# Notebook: a nanobody against a putative pterin-4-alpha-carbinolamine dehydratase

## The target and its site

The target is a putative pterin-4-alpha-carbinolamine dehydratase from Pseudohongiella nitratireducens, and the sequence used here may be one domain of it. Enzymes of this family help recycle the tetrahydrobiopterin cofactor.

Target sequence: MSEEPAKSELLAAQSCQPCRRDSKPLNQKELPAWLEKLPDWLVTHHEGVPRLQREFPFEDFTQGVAFADQLAALADENDHHPELLISWGCVSVRWWTHSINGLHANDFIMAAKTDLLFAS

The binder is a nanobody, a single antibody domain that meets its target mainly through three loops, CDR1, CDR2 and CDR3.

Starting nanobody: QVQLQESGGGLVQPGGSLRLSCAASGSIRRVFSMGWYRQAPGKQREQVATINLIGITRYADSVKGRFTISRDNAKNTVYLQMNSLKPEDTAVYYCNAKAITTSQTYENSWGQGTQVTVSS

Folding the sequences together gives this model.
């Protein structure tokens, strides 16, 4: 039995770091290495701002709400919070960092933690 | 350091039932997934059933309808109710937990195993 963790699991174990207002967003050269660790996540744009997004399927609305509740607790623990859209059978999760109007390592760390909540 | 302790194995006649339990202990921040795997002599270890933090389950085809996994998140304990047991279910059953420790390390932890023998 292999005990070596996946890249996403290693990322999920990391702690978010405070993000300074003068921090620069991750640049185009950096993004591919981060995205490789998170194959189910896509970068989308809203009003020119990149966001790390994934859609999570569920059997019904209540299951999605339970997922969102656990994600809220995780977000509070890490002092970094997502945008959530809860629909019947689906929760859309978006990570991005408001203070830098873009993507930070913390968004990828939180996305990896989000994946752990969903995995079985 | 996450430790897993299985219990509930034993000898049972075909058609009988057993209930396995496994408790996770140690320096645990969050247990995302728990489950049961089994290994018969001369065979590869195979997944039997898993359950994640929000209650989503996955079963091997060979046990669907006969085995039920459940989880008590407050106790970090997983249970496997095994009904309608067959000689083919004879194996060592291993508990598995995927967790993040209080030292922020990802661990994919295994119990020592409990023998289930289905024989007349």
């Amino acid at each position: 039995m292999s005990e070596e963790p996946a890249k996403s699991e290693l990322l999920a174990a990391q702690s978010c770091q405070p993000c300074r207002r003068d921090s620069k967003p991750l640049n185009q050269k950096e993004l591919p290495a981060w995205l490789e660790k998170l194959p189910d996540w896509l970068v989308t744009h809203h009003e020119g701002v990149p966001r790390l997004q994934r859609e999570f399927p569920f059997e019904d609305f209540t299951q999605g709400v339970a997922f969102a509740d656990q994600l809220a607790a995780l977000a509070d623990e890490n002092d970094h919070h997502p945008e959530l859209l809860i629909s019947w059978g689906c929760v859309s999760v978006r990570w991005w960092t408001h203070s830098i109007n873009g993507l930070h390592a913390n968004d990828f760390i939180m996305a990896a933690k989000t994946d752990l909540l969903f995995a079985s | 350091q996450v430790q897993l302790q299985e219990s509930g194995g034993g000898l049972v006649q075909p058609g009988g039932s057993l209930r396995l339990s496994c408790a996770a202990s140690g320096s645990i921040r969050r247990v995302f997934s728990m489950g049961w795997y089994r290994q018969a002599p001369g065979k590869q270890r195979e997944q039997v059933a898993t359950i994640n933090l929000i209650g989503i389950t996955r079963y091997a085809d060979s046990v669907k309808g006969r085995f039920t996994i459940s989880r008590d998140n407050a106790k970090n304990t997983v249970y496997l109710q095994m009904n309608s047991l067959k000689p083919e279910d004879t194996a060592v059953y291993y508990c598995n937990a995927k967790a993040i420790t209080t030292s922020q390390t990802y661990e994919n932890s295994w119990g020592q195993g409990t023998q289930v023998t289905v024989s007349s």

Residues are numbered sequentially along each chain as shown. Every structure here is modelled, and every gain, loss or neutral result is a computed estimate, not a measurement.

The site is built mostly from helices. One stretch, near the start of the target, offers Glu9, Ala12 and Ala13, with Pro5 and Ser15 in loops on either side. A second runs from Gln63 through Phe67 and Gln70 to Glu77. The third, Lys113 to Phe118, leads into the chain end at Ala119 and Ser120. The surface is largely greasy, with acidic Glu9 and Glu77 set into it.

In the starting model, CDR1 places Arg30 by Glu77 and Phe32 on Leu116 and Leu117. CDR2 lays Ile54 and Ile56 along the second helix, while Asn52 reaches the chain end. CDR3 brings Ile100 to Ala13 and Leu116, and Tyr106 to Pro5 and Glu9.

## CDR3 beside Glu9, and the CDR1 aromatic

The first mutant is N108F, in CDR3. Predicted binding is improved, and the swap is carried into the baseline. Asn108 of the binder makes only a marginal approach to the target's Glu3. Phe108 instead packs against Glu9, next to Tyr106. A likely reason is that the larger side chain covers target surface that asparagine leaves almost untouched.

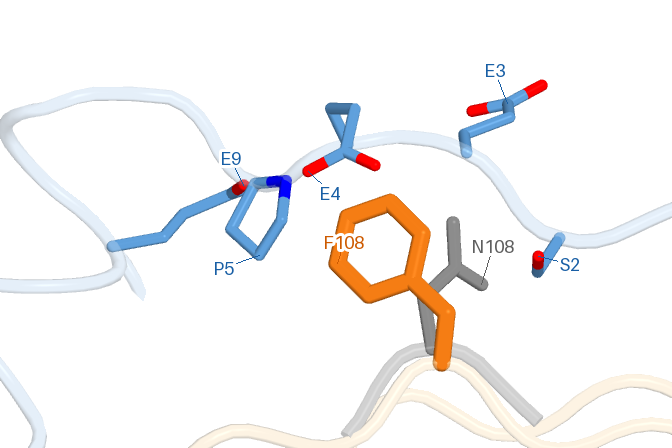
Close-up of N108F with target residues Ser2, Glu3, Glu4, Pro5 and Glu9; the old side chain is gray, the new one orange and the target's residues blue. Throughout, dashed lines are the polar contacts of just the one model drawn; the description keeps to bonds found in a majority of the models.

F32L changes the CDR1 residue that sits on the third helix. Predicted affinity is much lower, so the baseline keeps Phe32. That phenylalanine packs on Leu116 and Leu117, and with leucine the model no longer settles on a trustworthy placement. Leucine is greasy too, so hydrophobic character alone does not seem to be enough; the loss of the flat aromatic ring is the probable difference.

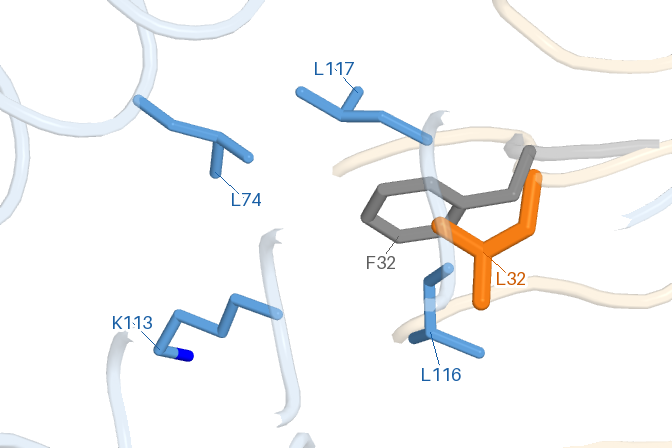
Close-up of F32L, the variant laid onto the earlier design's pose, with target residues Leu74, Lys113, Leu116 and Leu117.

Y106F removes one hydroxyl group from the CDR3 tyrosine. Predicted binding is essentially unchanged, and the baseline stays with Tyr106. Tyrosine packs on Pro5, Glu9 and Leu116 and hydrogen-bonds to Glu9. Phenylalanine keeps all three packing contacts and gives up the hydrogen bond. Elsewhere, Asn52 gains packing on Ala119, while Arg45 and Trp110 lose theirs on Met1. The ring therefore appears to matter more here than the hydroxyl, though these small shifts blur the comparison.

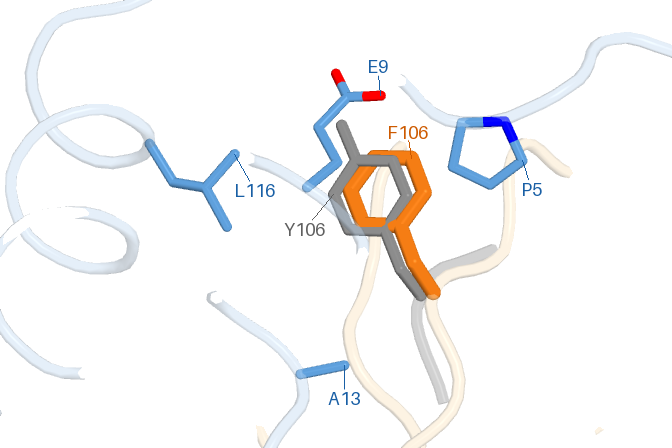
Close-up of Y106F with target residues Pro5, Glu9, Ala13 and Leu116.

Y106Q puts a polar, non-aromatic side chain at the same position. The calculation strongly disfavors it, and the baseline is kept. Glutamine could in principle still hydrogen-bond, but it has no ring to lay against Pro5 and Leu116. The modelled complex loses its clear arrangement, which fits the idea that the ring is what counts at 106.

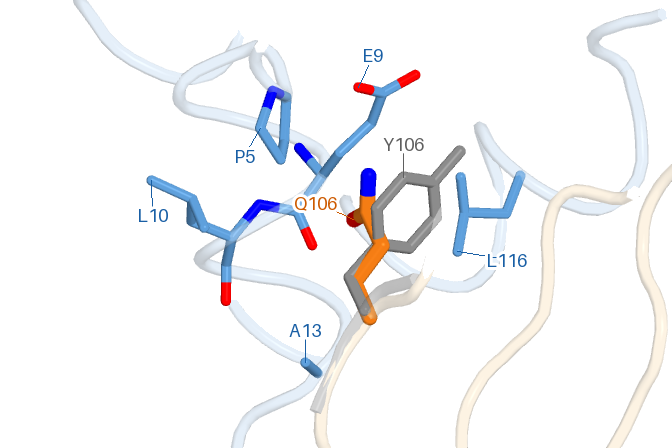
Close-up of Y106Q, the variant laid onto the earlier design's pose, with target residues Pro5, Glu9, Leu10, Ala13 and Leu116.

## The CDR2 asparagine at the chain end

N52F replaces a small polar residue of CDR2 with a large greasy one. Predicted affinity falls steeply, and the baseline keeps Asn52. The asparagine side chain hydrogen-bonds to the target's backbone at Phe118 and Ala119 and packs on Ser120. Phenylalanine's side chain cannot form those hydrogen bonds, and its bulk may also be hard to fit. No reliable placement emerges for the mutant, so its actual contacts remain unknown.

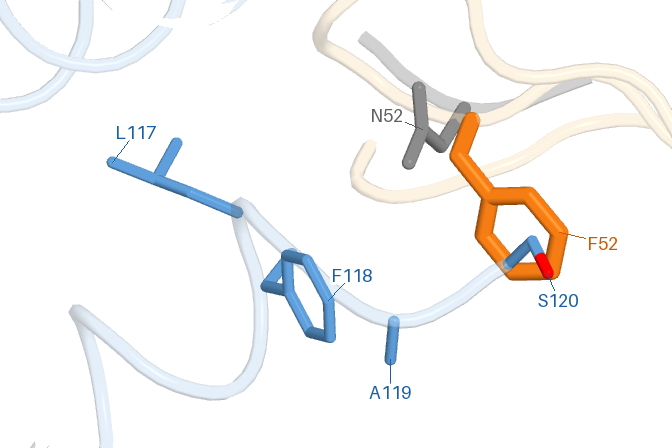
Close-up of N52F, the variant laid onto the earlier design's pose, with target residues Leu117, Phe118, Ala119 and Ser120.

## Back along CDR3

Y106T returns to the tyrosine facing Pro5, Glu9 and Leu116. Its predicted binding is greatly reduced, and Tyr106 remains. Threonine retains a hydroxyl but is much smaller and has no ring. Set beside the neutral phenylalanine swap, this again suggests that a hydroxyl cannot stand in for the aromatic surface.

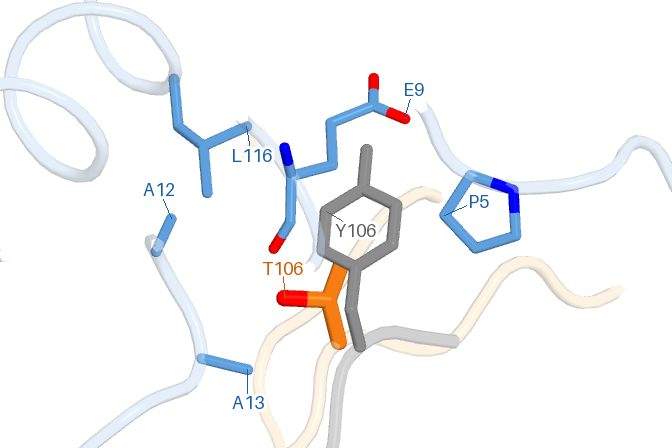
Close-up of Y106T, the variant laid onto the earlier design's pose, with target residues Pro5, Glu9, Ala12, Ala13 and Leu116.

I100L is a modest change on paper, one greasy side chain for another of equal size. Even so, it is heavily disfavored by the calculation, and Ile100 stays in the baseline. The isoleucine packs on Ala13 and Leu116, while the leucine version gives no dependable binding arrangement. The contacts do not explain so large a drop. Since the two residues differ only in where they branch, a sensitivity to side-chain shape is possible, but that is a guess.

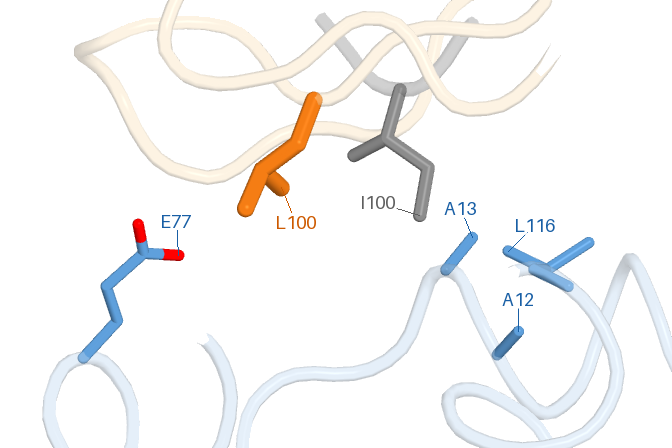
Close-up of I100L with target residues Ala12, Ala13, Glu77 and Leu116.

Y106K offers Glu9 a positive charge in place of the tyrosine. Predicted affinity is far lower, and the baseline is unaltered. Lysine might be expected to pair with the acidic Glu9, yet the model finds no convincing position for the complex. Any attraction between the charges apparently does not make up for the lost ring.

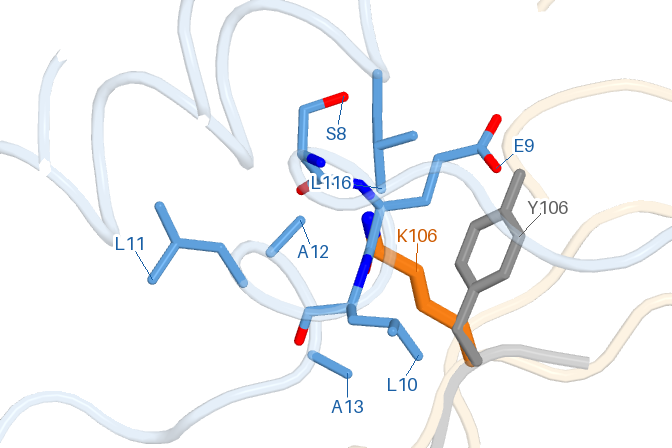
Close-up of Y106K, the variant laid onto the earlier design's pose, with target residues Ser8, Glu9, Leu10, Leu11, Ala12, Ala13 and Leu116.

## CDR1 charge, and a quiet spot in CDR3

R30D reverses the charge of a CDR1 residue. The predicted loss is large, and Arg30 is retained. In the baseline this arginine packs on Leu74 and forms a salt bridge with Glu77. Aspartate carries the same negative charge as Glu77, so repulsion probably replaces attraction. The mutant's pose is too uncertain to show where the loop would go instead.

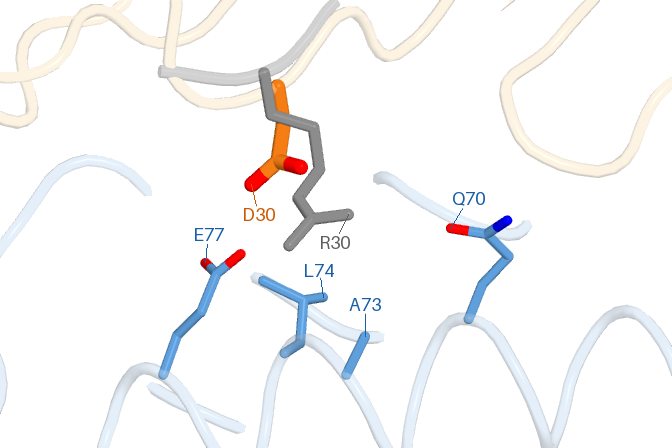
Close-up of R30D, the variant laid onto the earlier design's pose, with target residues Gln70, Ala73, Leu74 and Glu77.

T105Y enlarges a CDR3 residue that has only a slight contact with Ala13. Predicted binding is much reduced, and the baseline keeps Thr105. Little is lost in direct contact, so the old interactions do not account for the result. Tyrosine is far bulkier than threonine, and crowding beside the neighboring CDR3 residues or the target is one plausible cause. The model gives no firm pose in which to check it.

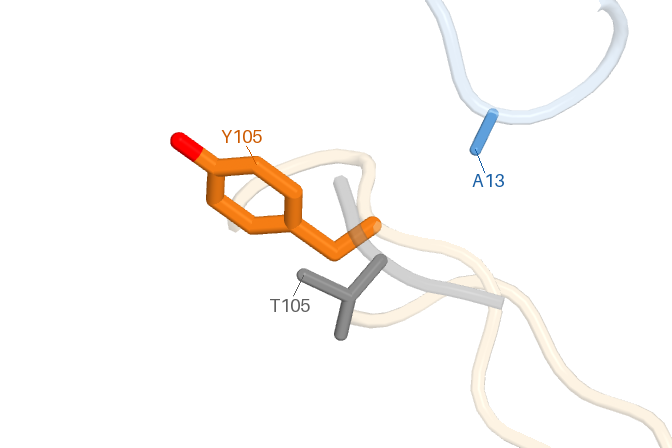
Close-up of T105Y with target residue Ala13.

S33P swaps a small polar CDR1 residue for proline. This mutant is strongly favored by the calculation and becomes the new baseline. Ser33 only grazes Ser120, whereas Pro33 packs on both Ala119 and Ser120. Other contacts move as well: Leu53 gains packing on Leu117, and Lys98 forms a salt bridge with Glu9. In exchange, Asn52 loses its hydrogen bond to the backbone of Ala119, and Tyr106 no longer packs on Leu116. Proline's less polar surface probably suits the chain end better, but the contacts gained elsewhere may contribute just as much.

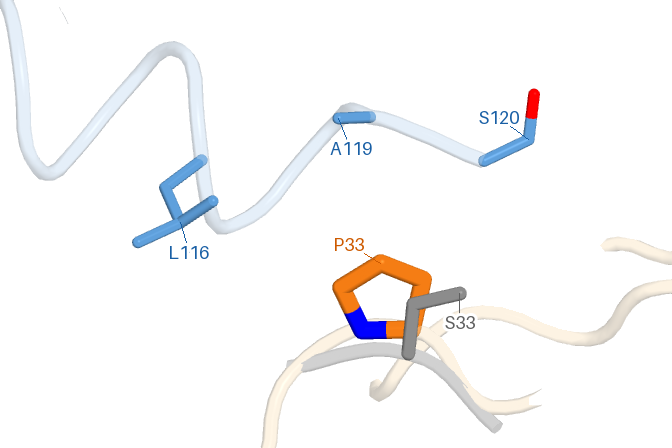
Close-up of S33P with target residues Leu116, Ala119 and Ser120.

## The aromatic positions again, and CDR2 on the second helix

Y106R is tested on the proline-bearing baseline. Predicted affinity drops sharply, and Tyr106 is kept. The tyrosine now packs on Pro5 and Glu9 and still hydrogen-bonds to Glu9. Arginine is long and positively charged, but like lysine it has no aromatic ring, and the model again fails to place the complex with assurance.

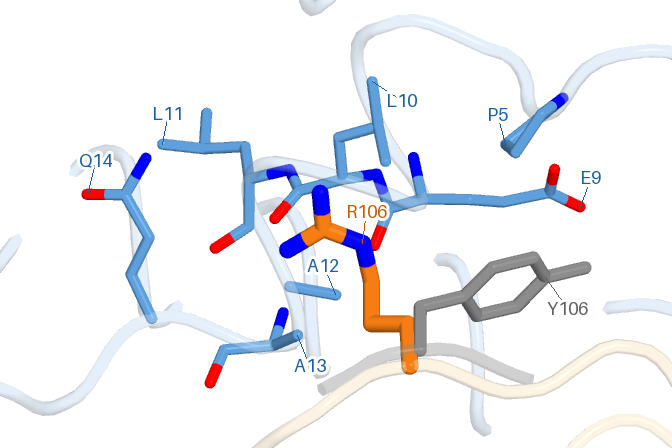
Close-up of Y106R, the variant laid onto the earlier design's pose, with target residues Pro5, Glu9, Leu10, Leu11, Ala12, Ala13 and Gln14.

F32N puts a polar side chain where CDR1 meets the leucines of the third helix. It is strongly disfavored, leaving the baseline as it stands. Phe32 packs on Leu116 and Leu117. Asparagine is smaller and polar, a poor match for that greasy pair, and the predicted arrangement becomes unreliable.

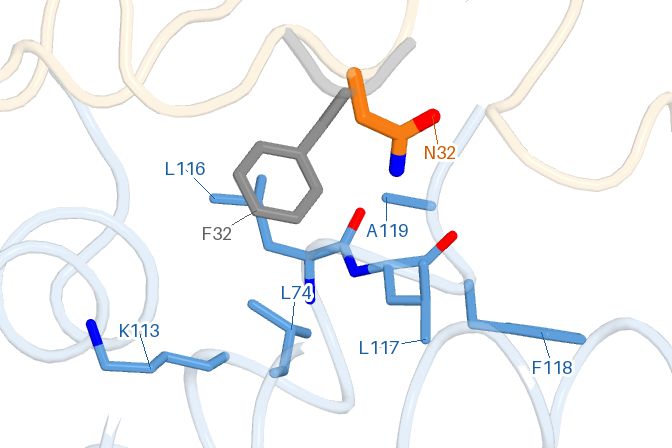
Close-up of F32N, the variant laid onto the earlier design's pose, with target residues Leu74, Lys113, Leu116, Leu117, Phe118 and Ala119.

I56F enlarges a CDR2 residue at the near end of the second helix. Predicted binding is far weaker, so Ile56 remains. Isoleucine packs on Phe58 and Gln63. Phenylalanine is also greasy, so polarity is not the issue; its greater size may be, although the contacts alone cannot confirm this. The mutant has no well-defined pose.

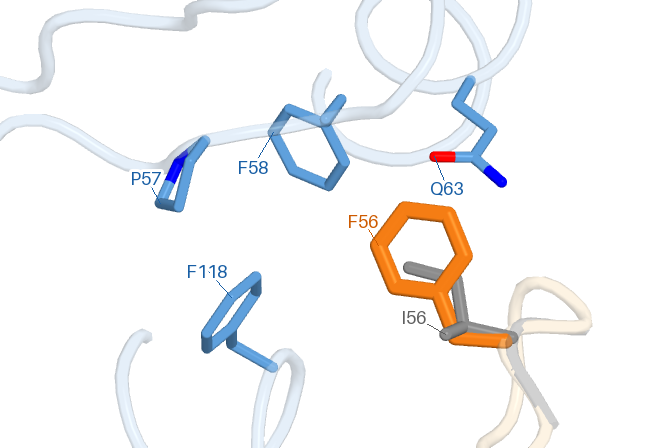
Close-up of I56F, the variant laid onto the earlier design's pose, with target residues Pro57, Phe58, Gln63 and Phe118.

F32Y keeps the ring and adds a hydroxyl. The result is a large predicted loss, and the baseline holds on to Phe32. This is the reverse of position 106, where tyrosine and phenylalanine score alike. Against Leu116 and Leu117, the added polar group is probably unwelcome. Together with the leucine and asparagine swaps, it suggests that this spot wants a side chain both aromatic and free of polar groups.

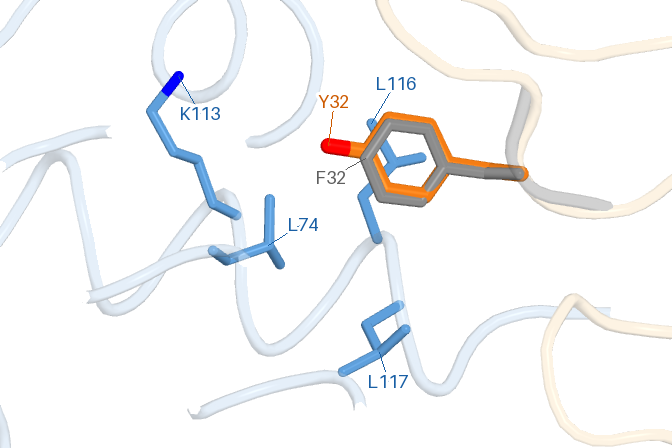
Close-up of F32Y, the variant laid onto the earlier design's pose, with target residues Leu74, Lys113, Leu116 and Leu117.

I54P places proline in CDR2, above the second helix. Predicted affinity is much higher, and the swap joins the baseline. Ile54 packs on Phe58, Phe67 and Gln70. Pro54 gives up Phe58 but keeps the other two and adds Ala66 and Leu117. The gain plausibly comes from this exchange, which leaves the residue touching more of the greasy surface between the second and third helices.

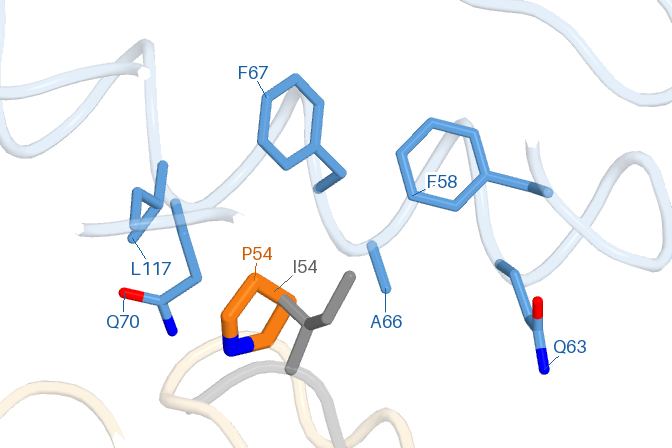
Close-up of I54P with target residues Phe58, Gln63, Ala66, Phe67, Gln70 and Leu117.

## The assembled design

The best design overall is the last baseline, which combines N108F + S33P + I54P. Its predicted binding is far better than that of the starting nanobody, and its modelled interface is well defined.

Final nanobody: QVQLQESGGGLVQPGGSLRLSCAASGSIRRVFPMGWYRQAPGKQREQVATINLPGITRYADSVKGRFTISRDNAKNTVYLQMNSLKPEDTAVYYCNAKAITTSQTYEFSWGQGTQVTVSS

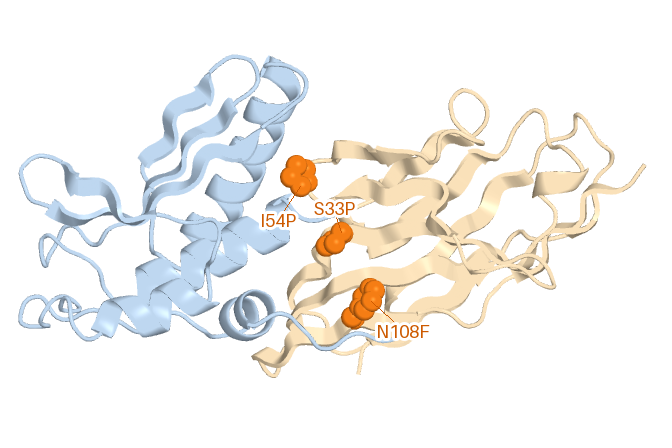
The whole final complex, with the target pale blue, the binder pale orange and the side chains that differ from the start shown as orange spheres.

## What this target wants from a binder

The predictions favor a greasy, closely fitted interface with a few polar contacts at its edges. At 32, facing Leu116 and Leu117, they favor phenylalanine; leucine, asparagine and tyrosine all lose heavily. At 106, beside Pro5 and Glu9, they favor an aromatic ring, with or without the hydroxyl. Glutamine, threonine, lysine and arginine all fail there, so a positive charge near Glu9 is no substitute for the ring.

Position 30 suits a positive charge facing Glu77, and a negative one is best avoided. Position 52 suits asparagine, whose side chain hydrogen-bonds to the target's backbone near the chain end; a large greasy replacement does badly. Isoleucine is favored at 100 and 56, where even similar greasy residues, leucine and phenylalanine respectively, are predicted to cost a great deal. Thr105 is best not enlarged to tyrosine, despite its slight contact.

The improvements come where a swap adds packing: phenylalanine at 108 against Glu9, proline at 33 on Ala119 and Ser120, and proline at 54 across Ala66, Phe67, Gln70 and Leu117. For position 33 the lesson is less certain, because contacts elsewhere shift at the same time. Overall, the predictions favor adding nonpolar surface where contact is thin or can be extended, while leaving the well-fitted residues alone.